# Side-chain substitutions in a nanobody against a Mesorhizobium carrier domain

A surface that mixes aliphatic side chains with amides and carboxylates poses a chemical problem: a binder must cover the nonpolar groups without stranding the polar ones beside them. The site considered here, formed by helices and adjoining loops of a carrier domain-containing protein from Mesorhizobium sp., is such a surface. The binder is a nanobody (VHH) of 113 residues.

Target sequence: MGGMKLIREVYTGVDWPLLDSFGEHRPSRLMQDQVTEAIYAAIEEVNLQLPHEQRLEKSLQTRFFGPDGSGLDSLGLVNLIVLVEQKVEEHAGKSISLVNDEVMSLSDSPFESVAKLSNFITSQLQS

Starting nanobody: DVQLVESGGGLVQPGGSLRLSCAASESIFSSKRMAWYRQGPGEQRELVAVILSERMPVYADSVKGRFTISRDNAKNMVYLLMSNLRPEDTAVYYCNRHLGTPWGQGTQVTVSS

This is the structural model for those sequences.
Amino acid sequence: MGGMKLIREVYTGVDWPLLDSFGEHRPSRLMQDQVTEAIYAAIEEVNLQLPHEQRLEKSLQTRFFGPDGSGLDSLGLVNLIVLVEQKVEEHAGKSISLVNDEVMSLSDSPFESVAKLSNFITSQLQS
Amino acid sequence: DVQLVESGGGLVQPGGSLRLSCAASESIFSSKRMAWYRQGPGEQRELVAVILSERMPVYADSVKGRFTISRDNAKNMVYLLMSNLRPEDTAVYYCNRHLGTPWGQGTQVTVSS
Repeated sequence: MGGMKLIREVYTGVDWPLLDSFGEHRPSRLMQDQVTEAIYAAIEEVNLQLPHEQRLEKSLQTRFFGPDGSGLDSLGLVNLIVLVEQKVEEHAGKSISLVNDEVMSLSDSPFESVAKLSNFITSQLQS
Repeated sequence: DVQLVESGGGLVQPGGSLRLSCAASESIFSSKRMAWYRQGPGEQRELVAVILSERMPVYADSVKGRFTISRDNAKNMVYLLMSNLRPEDTAVYYCNRHLGTPWGQGTQVTVSS
């Protein structure tokens, strides 16, 4: 464990991703964190337009929709997805398109939860 | 210089139909995502329908099955075909880019028996 305590190192001021001798193959925790924070920023903005009891938690386990009809309706989900595109560009400096036929038709939807969406976006930005 | 012009509103009876039109400047219309919003008396403006692409419309639950959004890219036009109208559909209707500004004057739809 070596006392490796990264207490407050996660912030937008870090200029350099992690590099290794294999040409940066390892995904940066900074990139994943930036994507997750972008998703949280989008959630915060969507929540301003929702009744308090319908607001989404800012958590990796937060689901955007469920089989029981819980979560966002179709328009709420579209609003969130568009805001996520905008926030990702602001936070990570890279553009991504989430609102297109290819992504929207995926059988294992990346829009099911924050964790799934964060993983999907991070993999797209690093490929 | 006016960038958004909504038209086609009017007074209709419950169960009636209207077709709204939106002429947008090329700079606004170049966005892939166009939308219709409405604002009822004393209410906030709410999203009614979005067309994400020519084949991917999305609707508020309150209008699904009754309203149809479409676009004509050659004419820079967006349409909202409203059928089986109800008194609660009474509002000023606006078009715009999804999550965009600025706003036009809108077009009044009044559904009254």

All structures and effects are computed predictions, and none has been confirmed by experiment. Each mutant is made from the running best and compared with it. Residues are numbered sequentially along each chain, not by an antibody scheme.

## 1. L to H at position 99

Taken on its own, L to H at position 99 in CDR3 appears to favor predicted binding. The leucine lies against target V82 and L83. Histidine keeps both contacts and adds hydrogen bonds to the side chain and backbone of target N79, although binder M56 and H98 each lose some packing. A ring that combines packing with polar bonding plausibly suits this mixed patch. The mutant becomes the running best.

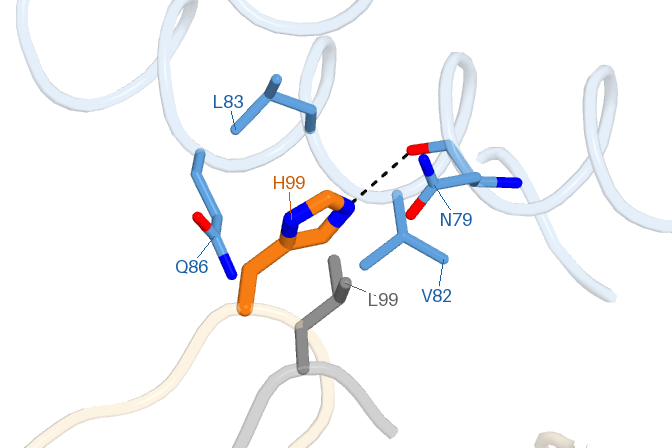
L to H at position 99 near target N79, V82, L83 and Q86, with the old side chain gray, the new one orange and target residues blue. Here and below, any dashes link polar atoms that lie close in one sampled model; a bond that most other predictions lack is treated as absent in the text.

## 2. R to Y at position 33 and H to L at position 98

Relative to the running best, R to Y at position 33 (CDR1) with H to L at position 98 (CDR3) makes a far better predicted binder. Tyrosine retains the arginine's contacts with target V82 and V99, and replaces the salt bridge to E85 with packing and a hydrogen bond. Leucine keeps target V82 but gives up V78 and a hydrogen bond to N79; binder L52 also leaves target V78.

Less polar groups may cover V82 more favorably, but neither mutation can be credited separately. Both are carried forward.

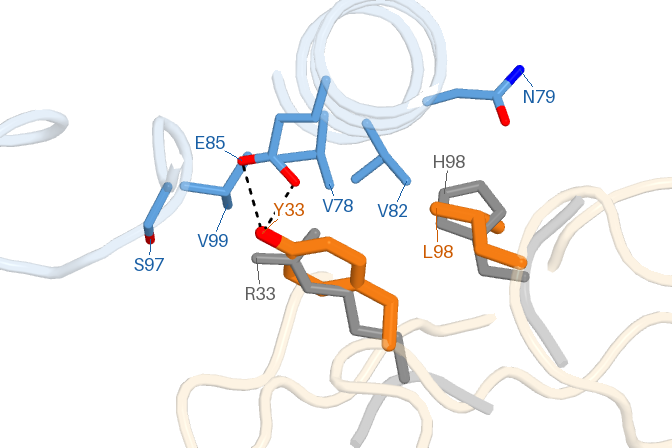
R to Y at position 33 and H to L at position 98, with target V78, N79, V82, E85 and V99.

## 3. V to I at position 50

V to I at position 50 in CDR2 is expected to leave binding about as it is. Valine contacts target L75, and the longer isoleucine also reaches V78. The patch seems to accommodate an extra carbon without rewarding it, and valine stays.

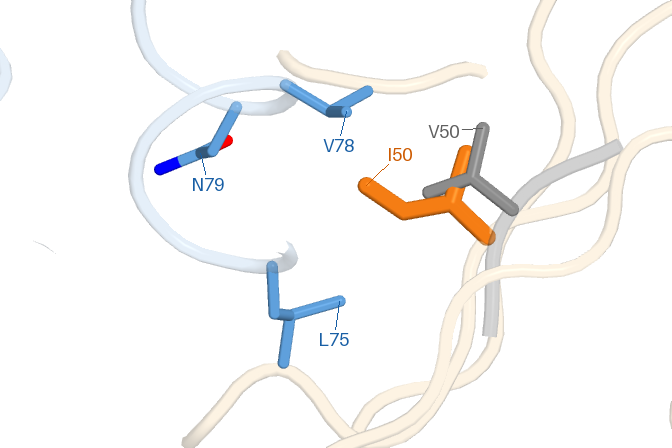
V to I at position 50, with target L75, V78 and N79.

## 4. K to L at position 32 and L to Y at position 98

The mutant with K to L at position 32 (CDR1) and L to Y at position 98 is predicted to engage the target far less strongly than the running best. No reliable complex is obtained. Leucine cannot make the lysine's hydrogen bond to target S97, and tyrosine may be too bulky beside target V82. Either could be responsible, and neither is kept.

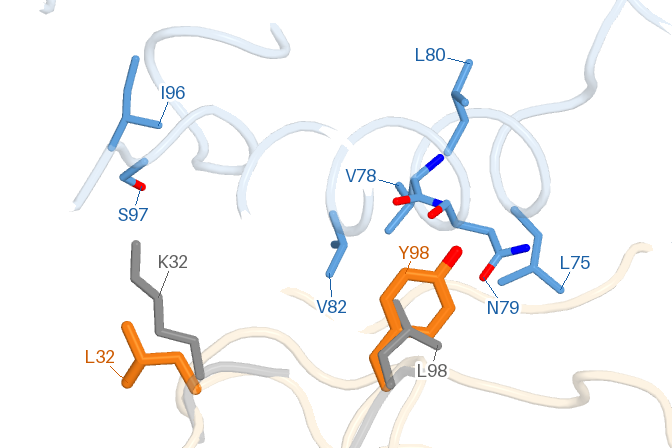
K to L at position 32 and L to Y at position 98, laid onto the earlier design's pose, with target N79, V82 and S97.

## 5. Y to W at position 33

In CDR1, Y to W at position 33 leaves predicted binding essentially unchanged. Tryptophan keeps target V82 and V99 and adds V78, but loses both the packing and the hydrogen bond with E85. Binder L52 also loses target V99. The wider nonpolar coverage may offset these losses. Tyrosine is retained.

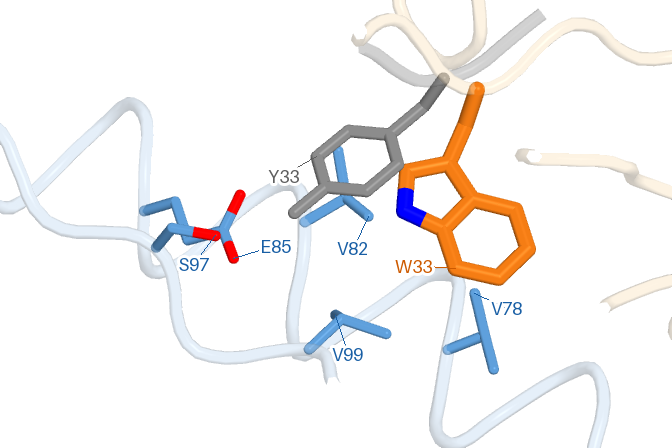
Y to W at position 33, with target V78, V82, E85 and V99.

## 6. L to W at position 98

By itself, L to W at position 98 appears to disfavor binding strongly, and the prediction yields no trustworthy binding mode. The leucine rests on target V82, and a rigid indole may not fit the same space against the helix. The mutation is discarded.

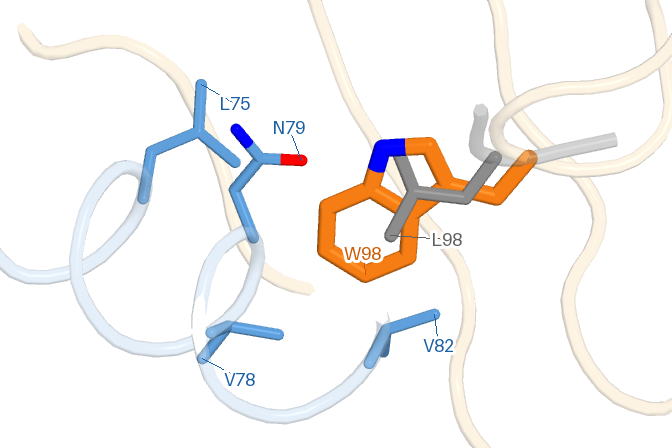
L to W at position 98, with target L75, V78, N79 and V82.

## 7. Y to Q at position 33 and H to E at position 99

Against the running best, Y to Q at position 33 with H to E at position 99 gives a far poorer predicted binder. Its placement on the target is uncertain. The pair removes both rings that contact target V82, one hydrogen-bonded to E85 and the other to N79. Flexible polar chains probably cover this surface poorly, though their separate effects are unknown. Neither is adopted.

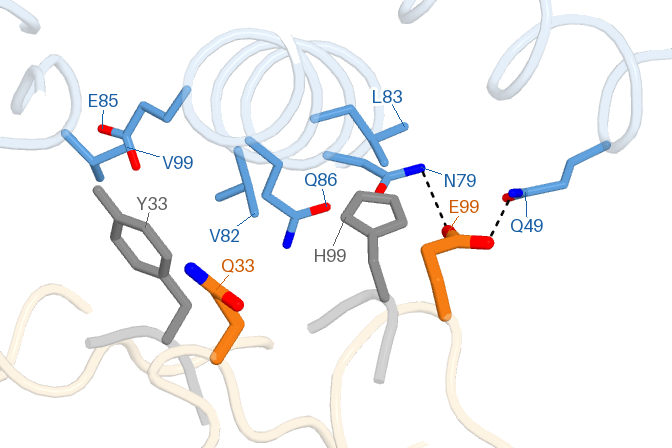
Y to Q at position 33 and H to E at position 99, with target N79, V82, L83, E85 and V99.

## 8. Y to F at position 33

Y to F at position 33 is expected to weaken binding. Phenylalanine still covers target V82 and V99, but without the hydroxyl it neither bonds to E85 nor packs against it. Unlike tryptophan, it gains no contact with target V78, which may explain why only this ring pays for the loss. Tyrosine stays.

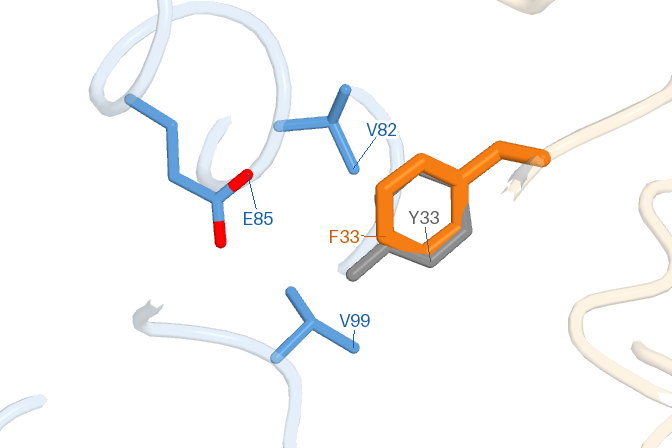
Y to F at position 33, with the old binder laid onto the new pose, near target V82, E85 and V99.

## 9. Y to R at position 59

The mutant with Y to R at position 59 in CDR2 is modelled as engaging the target less strongly than the running best. Both residues only graze target L75, so the contacts do not explain the result. The mutation is dropped.

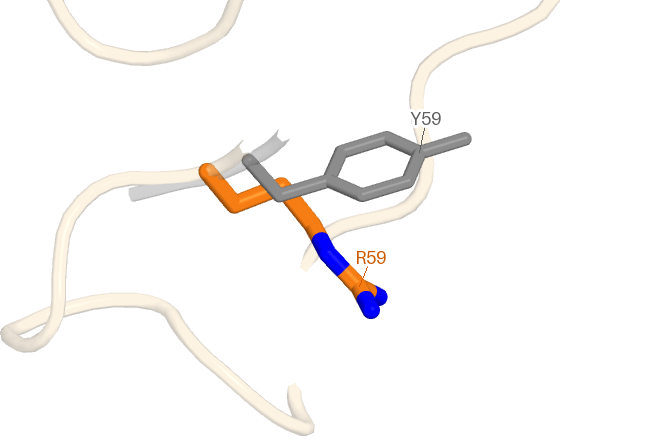
Y to R at position 59, with no target residue close enough to be drawn.

## 10. L to S at position 52

In CDR2, L to S at position 52 weakens predicted binding. Leucine lies against target V99, whereas the small, polar serine makes no consistent contact. Binder K32 and Y33 gain hydrogen bonds to the target backbone at I96 and V99, respectively, but these apparently do not compensate for the lost nonpolar contact. Serine is not kept.

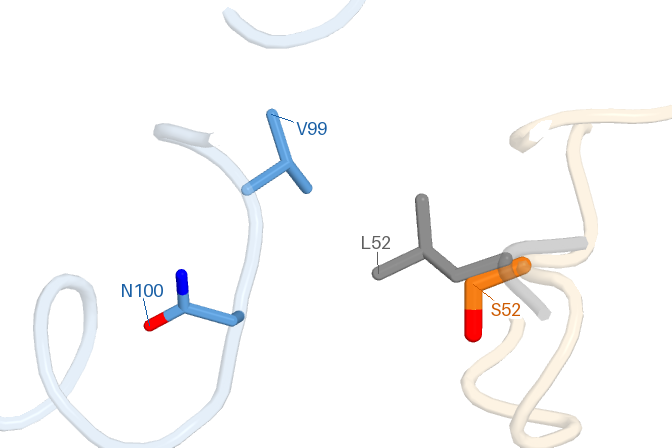
L to S at position 52, with target V99 and N100.

## 11. Y to F at position 59 and H to M at position 99

Taken together, Y to F at position 59 and H to M at position 99 appear to disfavor binding heavily, with no dependable complex predicted. Binder Y59 has only marginal contact with target L75, while methionine cannot reproduce the histidine's hydrogen bonds to target N79. Position 99 is thus the likelier cause, although the pair does not establish it. Both mutations are discarded.

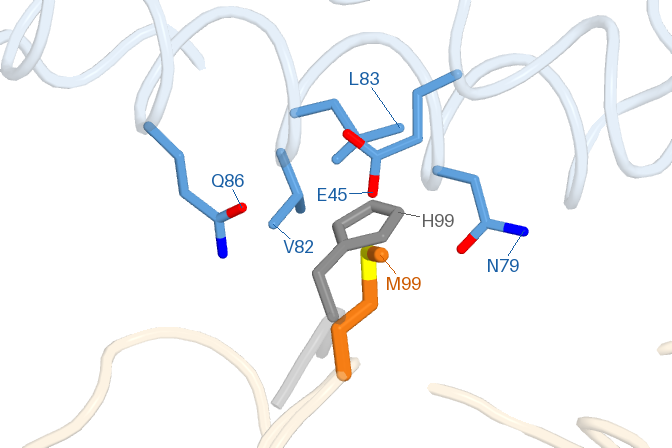
H to M at position 99, with target N79, V82, L83 and Q86.

## 12. Y to W at position 33 and L to D at position 98

Compared with the running best, Y to W at position 33 with L to D at position 98 makes a much poorer predicted binder. The nanobody shifts on the target. Tryptophan contacts target V82 and V99 and hydrogen-bonds to E85, but aspartate leaves V82 and only brushes the like-charged E85. Binder H99 loses all its interactions with target N79, while CDR2 gains contacts with target V78 and D101.

Because tryptophan alone is neutral, the aspartate is the probable cause, replacing nonpolar contact with charge near an acid. The running best stands.

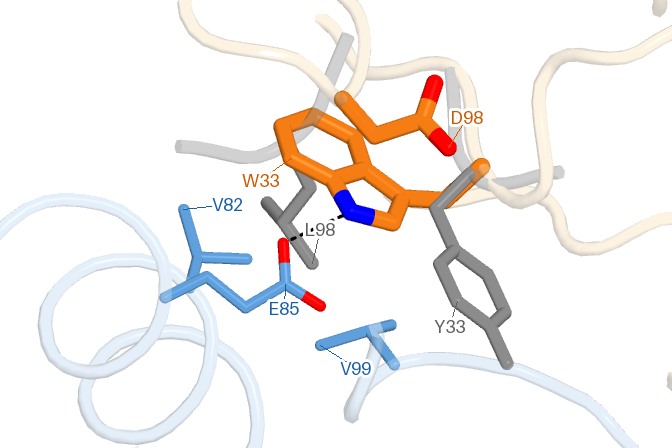
Y to W at position 33 and L to D at position 98, with the old binder laid onto the new pose, near target V82, E85 and V99.

## 13. V to E at position 50

V to E at position 50 is expected to weaken binding greatly, and the complex cannot be modelled with confidence. Valine sits against target L75, where a carboxylate would probably shed water without finding a charged partner. Valine remains.

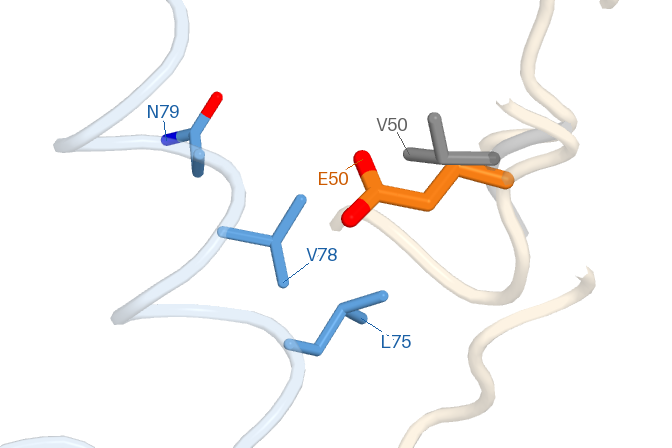
V to E at position 50, with target L75, V78 and N79.

## 14. L to R at position 98

The mutant with L to R at position 98 is predicted to engage the target far more weakly than the running best. No reliable binding mode emerges. A long, charged chain seems a poor substitute for leucine on target V82, and together with the aspartate result this suggests that neither charge suits the position. Leucine stays.

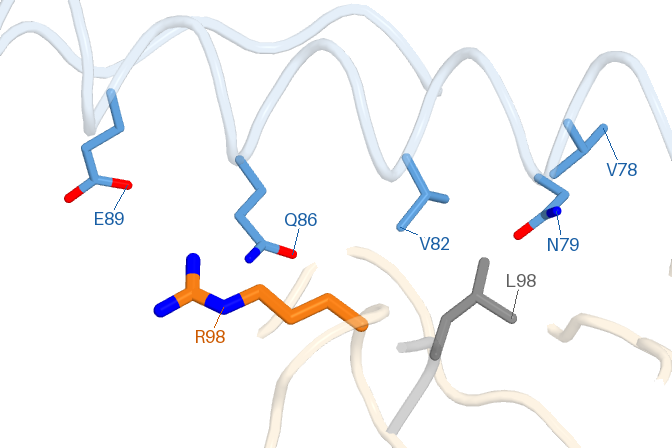
L to R at position 98, with target V78, N79, V82, Q86 and E89.

## 15. L to V at position 52

In CDR2, L to V at position 52 strengthens predicted binding. Valine preserves the contact with target V99 that serine loses. In addition, binder K32 gains a hydrogen bond to the backbone of target V99, and binder R55 forms a salt bridge with target D101. A shorter side chain that is still nonpolar may let the neighboring loops settle against the target. The mutant becomes the running best.

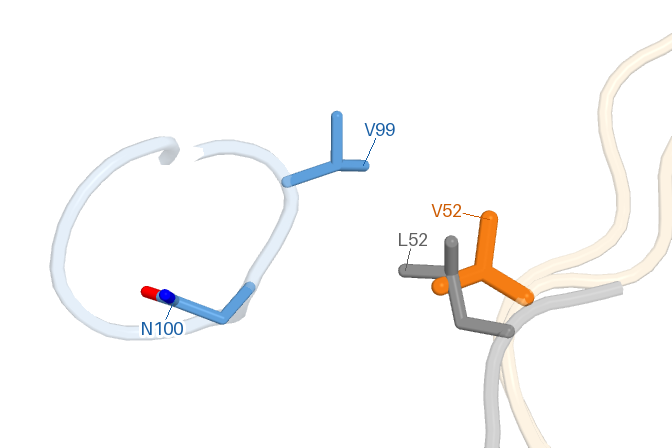
L to V at position 52, with target V99 and N100.

## 16. H to R at position 99

Taken alone, H to R at position 99 appears to disfavor predicted binding strongly. Arginine forms a salt bridge with target E45, and keeps the contact with L83 and a hydrogen bond to N79. However, it loses the bond to the N79 backbone and the packing against N79 and V82. The new ion pair seems worth less than the close fit of the imidazole, so histidine is retained.

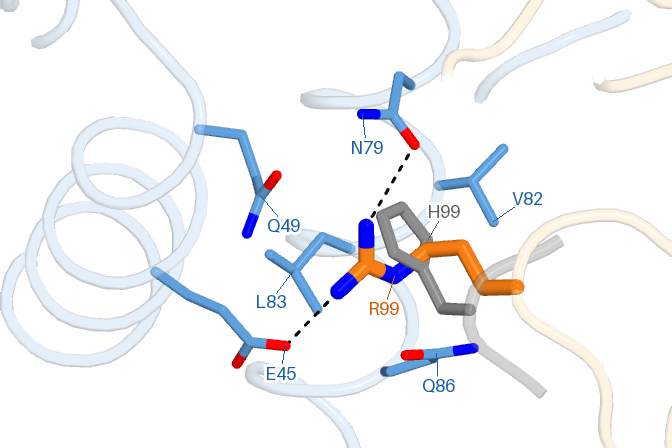
H to R at position 99, with target E45, N79, V82 and L83.

## 17. V to A at position 58

Relative to the running best, V to A at position 58 in CDR2 makes a poorer predicted binder. Valine spans target S74, L75 and V78, while alanine reaches only L75. The missing methyl groups probably leave this end of the helix underpacked, and valine is kept.

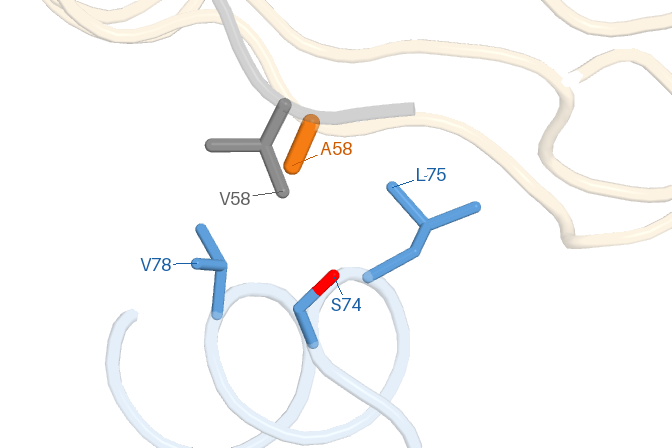
V to A at position 58, with target S74, L75 and V78.

## 18. H to F at position 99

H to F at position 99 is expected to weaken binding severely, leaving no credible model of the complex. Phenylalanine offers a ring for target V82 and L83 but cannot hydrogen-bond to N79. The earlier leucine also lacks that ability yet does dock, so the larger, rigid ring may fit poorly as well. The mutation is discarded.

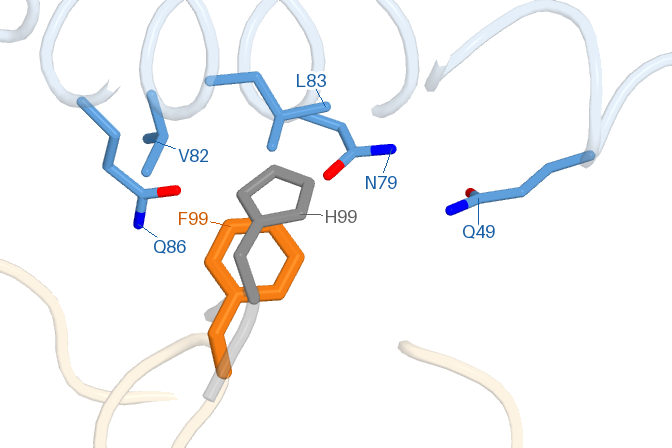
H to F at position 99, with target N79, V82, L83 and Q86.

## 19. M to H at position 56 and H to Y at position 99

The mutant with M to H at position 56 (CDR2) and H to Y at position 99 is predicted to engage the target far less strongly than the running best. Its position on the target is unresolved. The methionine only skims target V99, N100, D101 and M104, whereas the histidine is bonded to target N79. The phenylalanine result makes tyrosine's bulk a plausible cause, but position 56 may contribute. Neither mutation is kept.

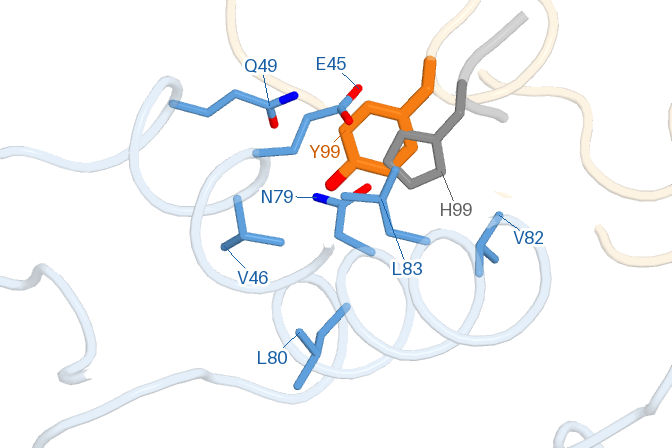
H to Y at position 99, with target E45, Q49, N79, V82 and L83.

## The resulting design and what the target favors

Mutant 15 is the best design overall, with Y33, V52, L98 and H99 differing from the start. It is predicted to bind far better than the starting nanobody, and its modelled interface is moderately confident.

Final nanobody: DVQLVESGGGLVQPGGSLRLSCAASESIFSSKYMAWYRQGPGEQRELVAVIVSERMPVYADSVKGRFTISRDNAKNMVYLLMSNLRPEDTAVYYCNRLHGTPWGQGTQVTVSS

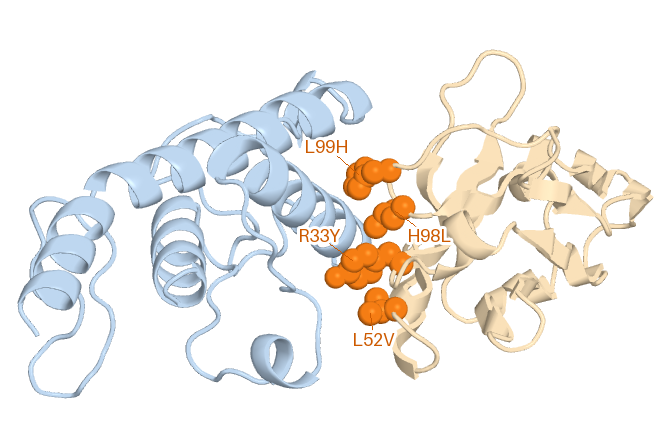
The whole final complex, with the target pale blue, the binder pale orange and the side chains that differ from the start as orange spheres.

The predictions favor a binder that surrounds target V82 with three side chains. At position 99 they prefer histidine, which also covers target L83 and bonds to the side chain and backbone of N79. At position 98 they favor a compact, uncharged residue such as leucine. At position 33 they favor an aromatic ring that either bonds to target E85, as tyrosine does, or extends to V78, as tryptophan does.

On either side, the models favor modest aliphatic groups: valine or isoleucine at position 50 against target L75, valine at 58 across target S74, L75 and V78, and valine at 52 against target V99. Binder K32 and R55 supply polar links to the target stretch from S97 to D101, although neither is tested alone. Framework L47 against target L75 and N79, and the like-charge approach of binder D61 to target D73, are also untested.

The predictions argue against charge or large aromatic rings at positions 98 and 99, an acid at 50, shrinking 52 to serine or 58 to alanine, and arginine at 59. They reward nonpolar coverage with well-placed hydrogen bonds, and do not favor a new salt bridge gained at the expense of that fit.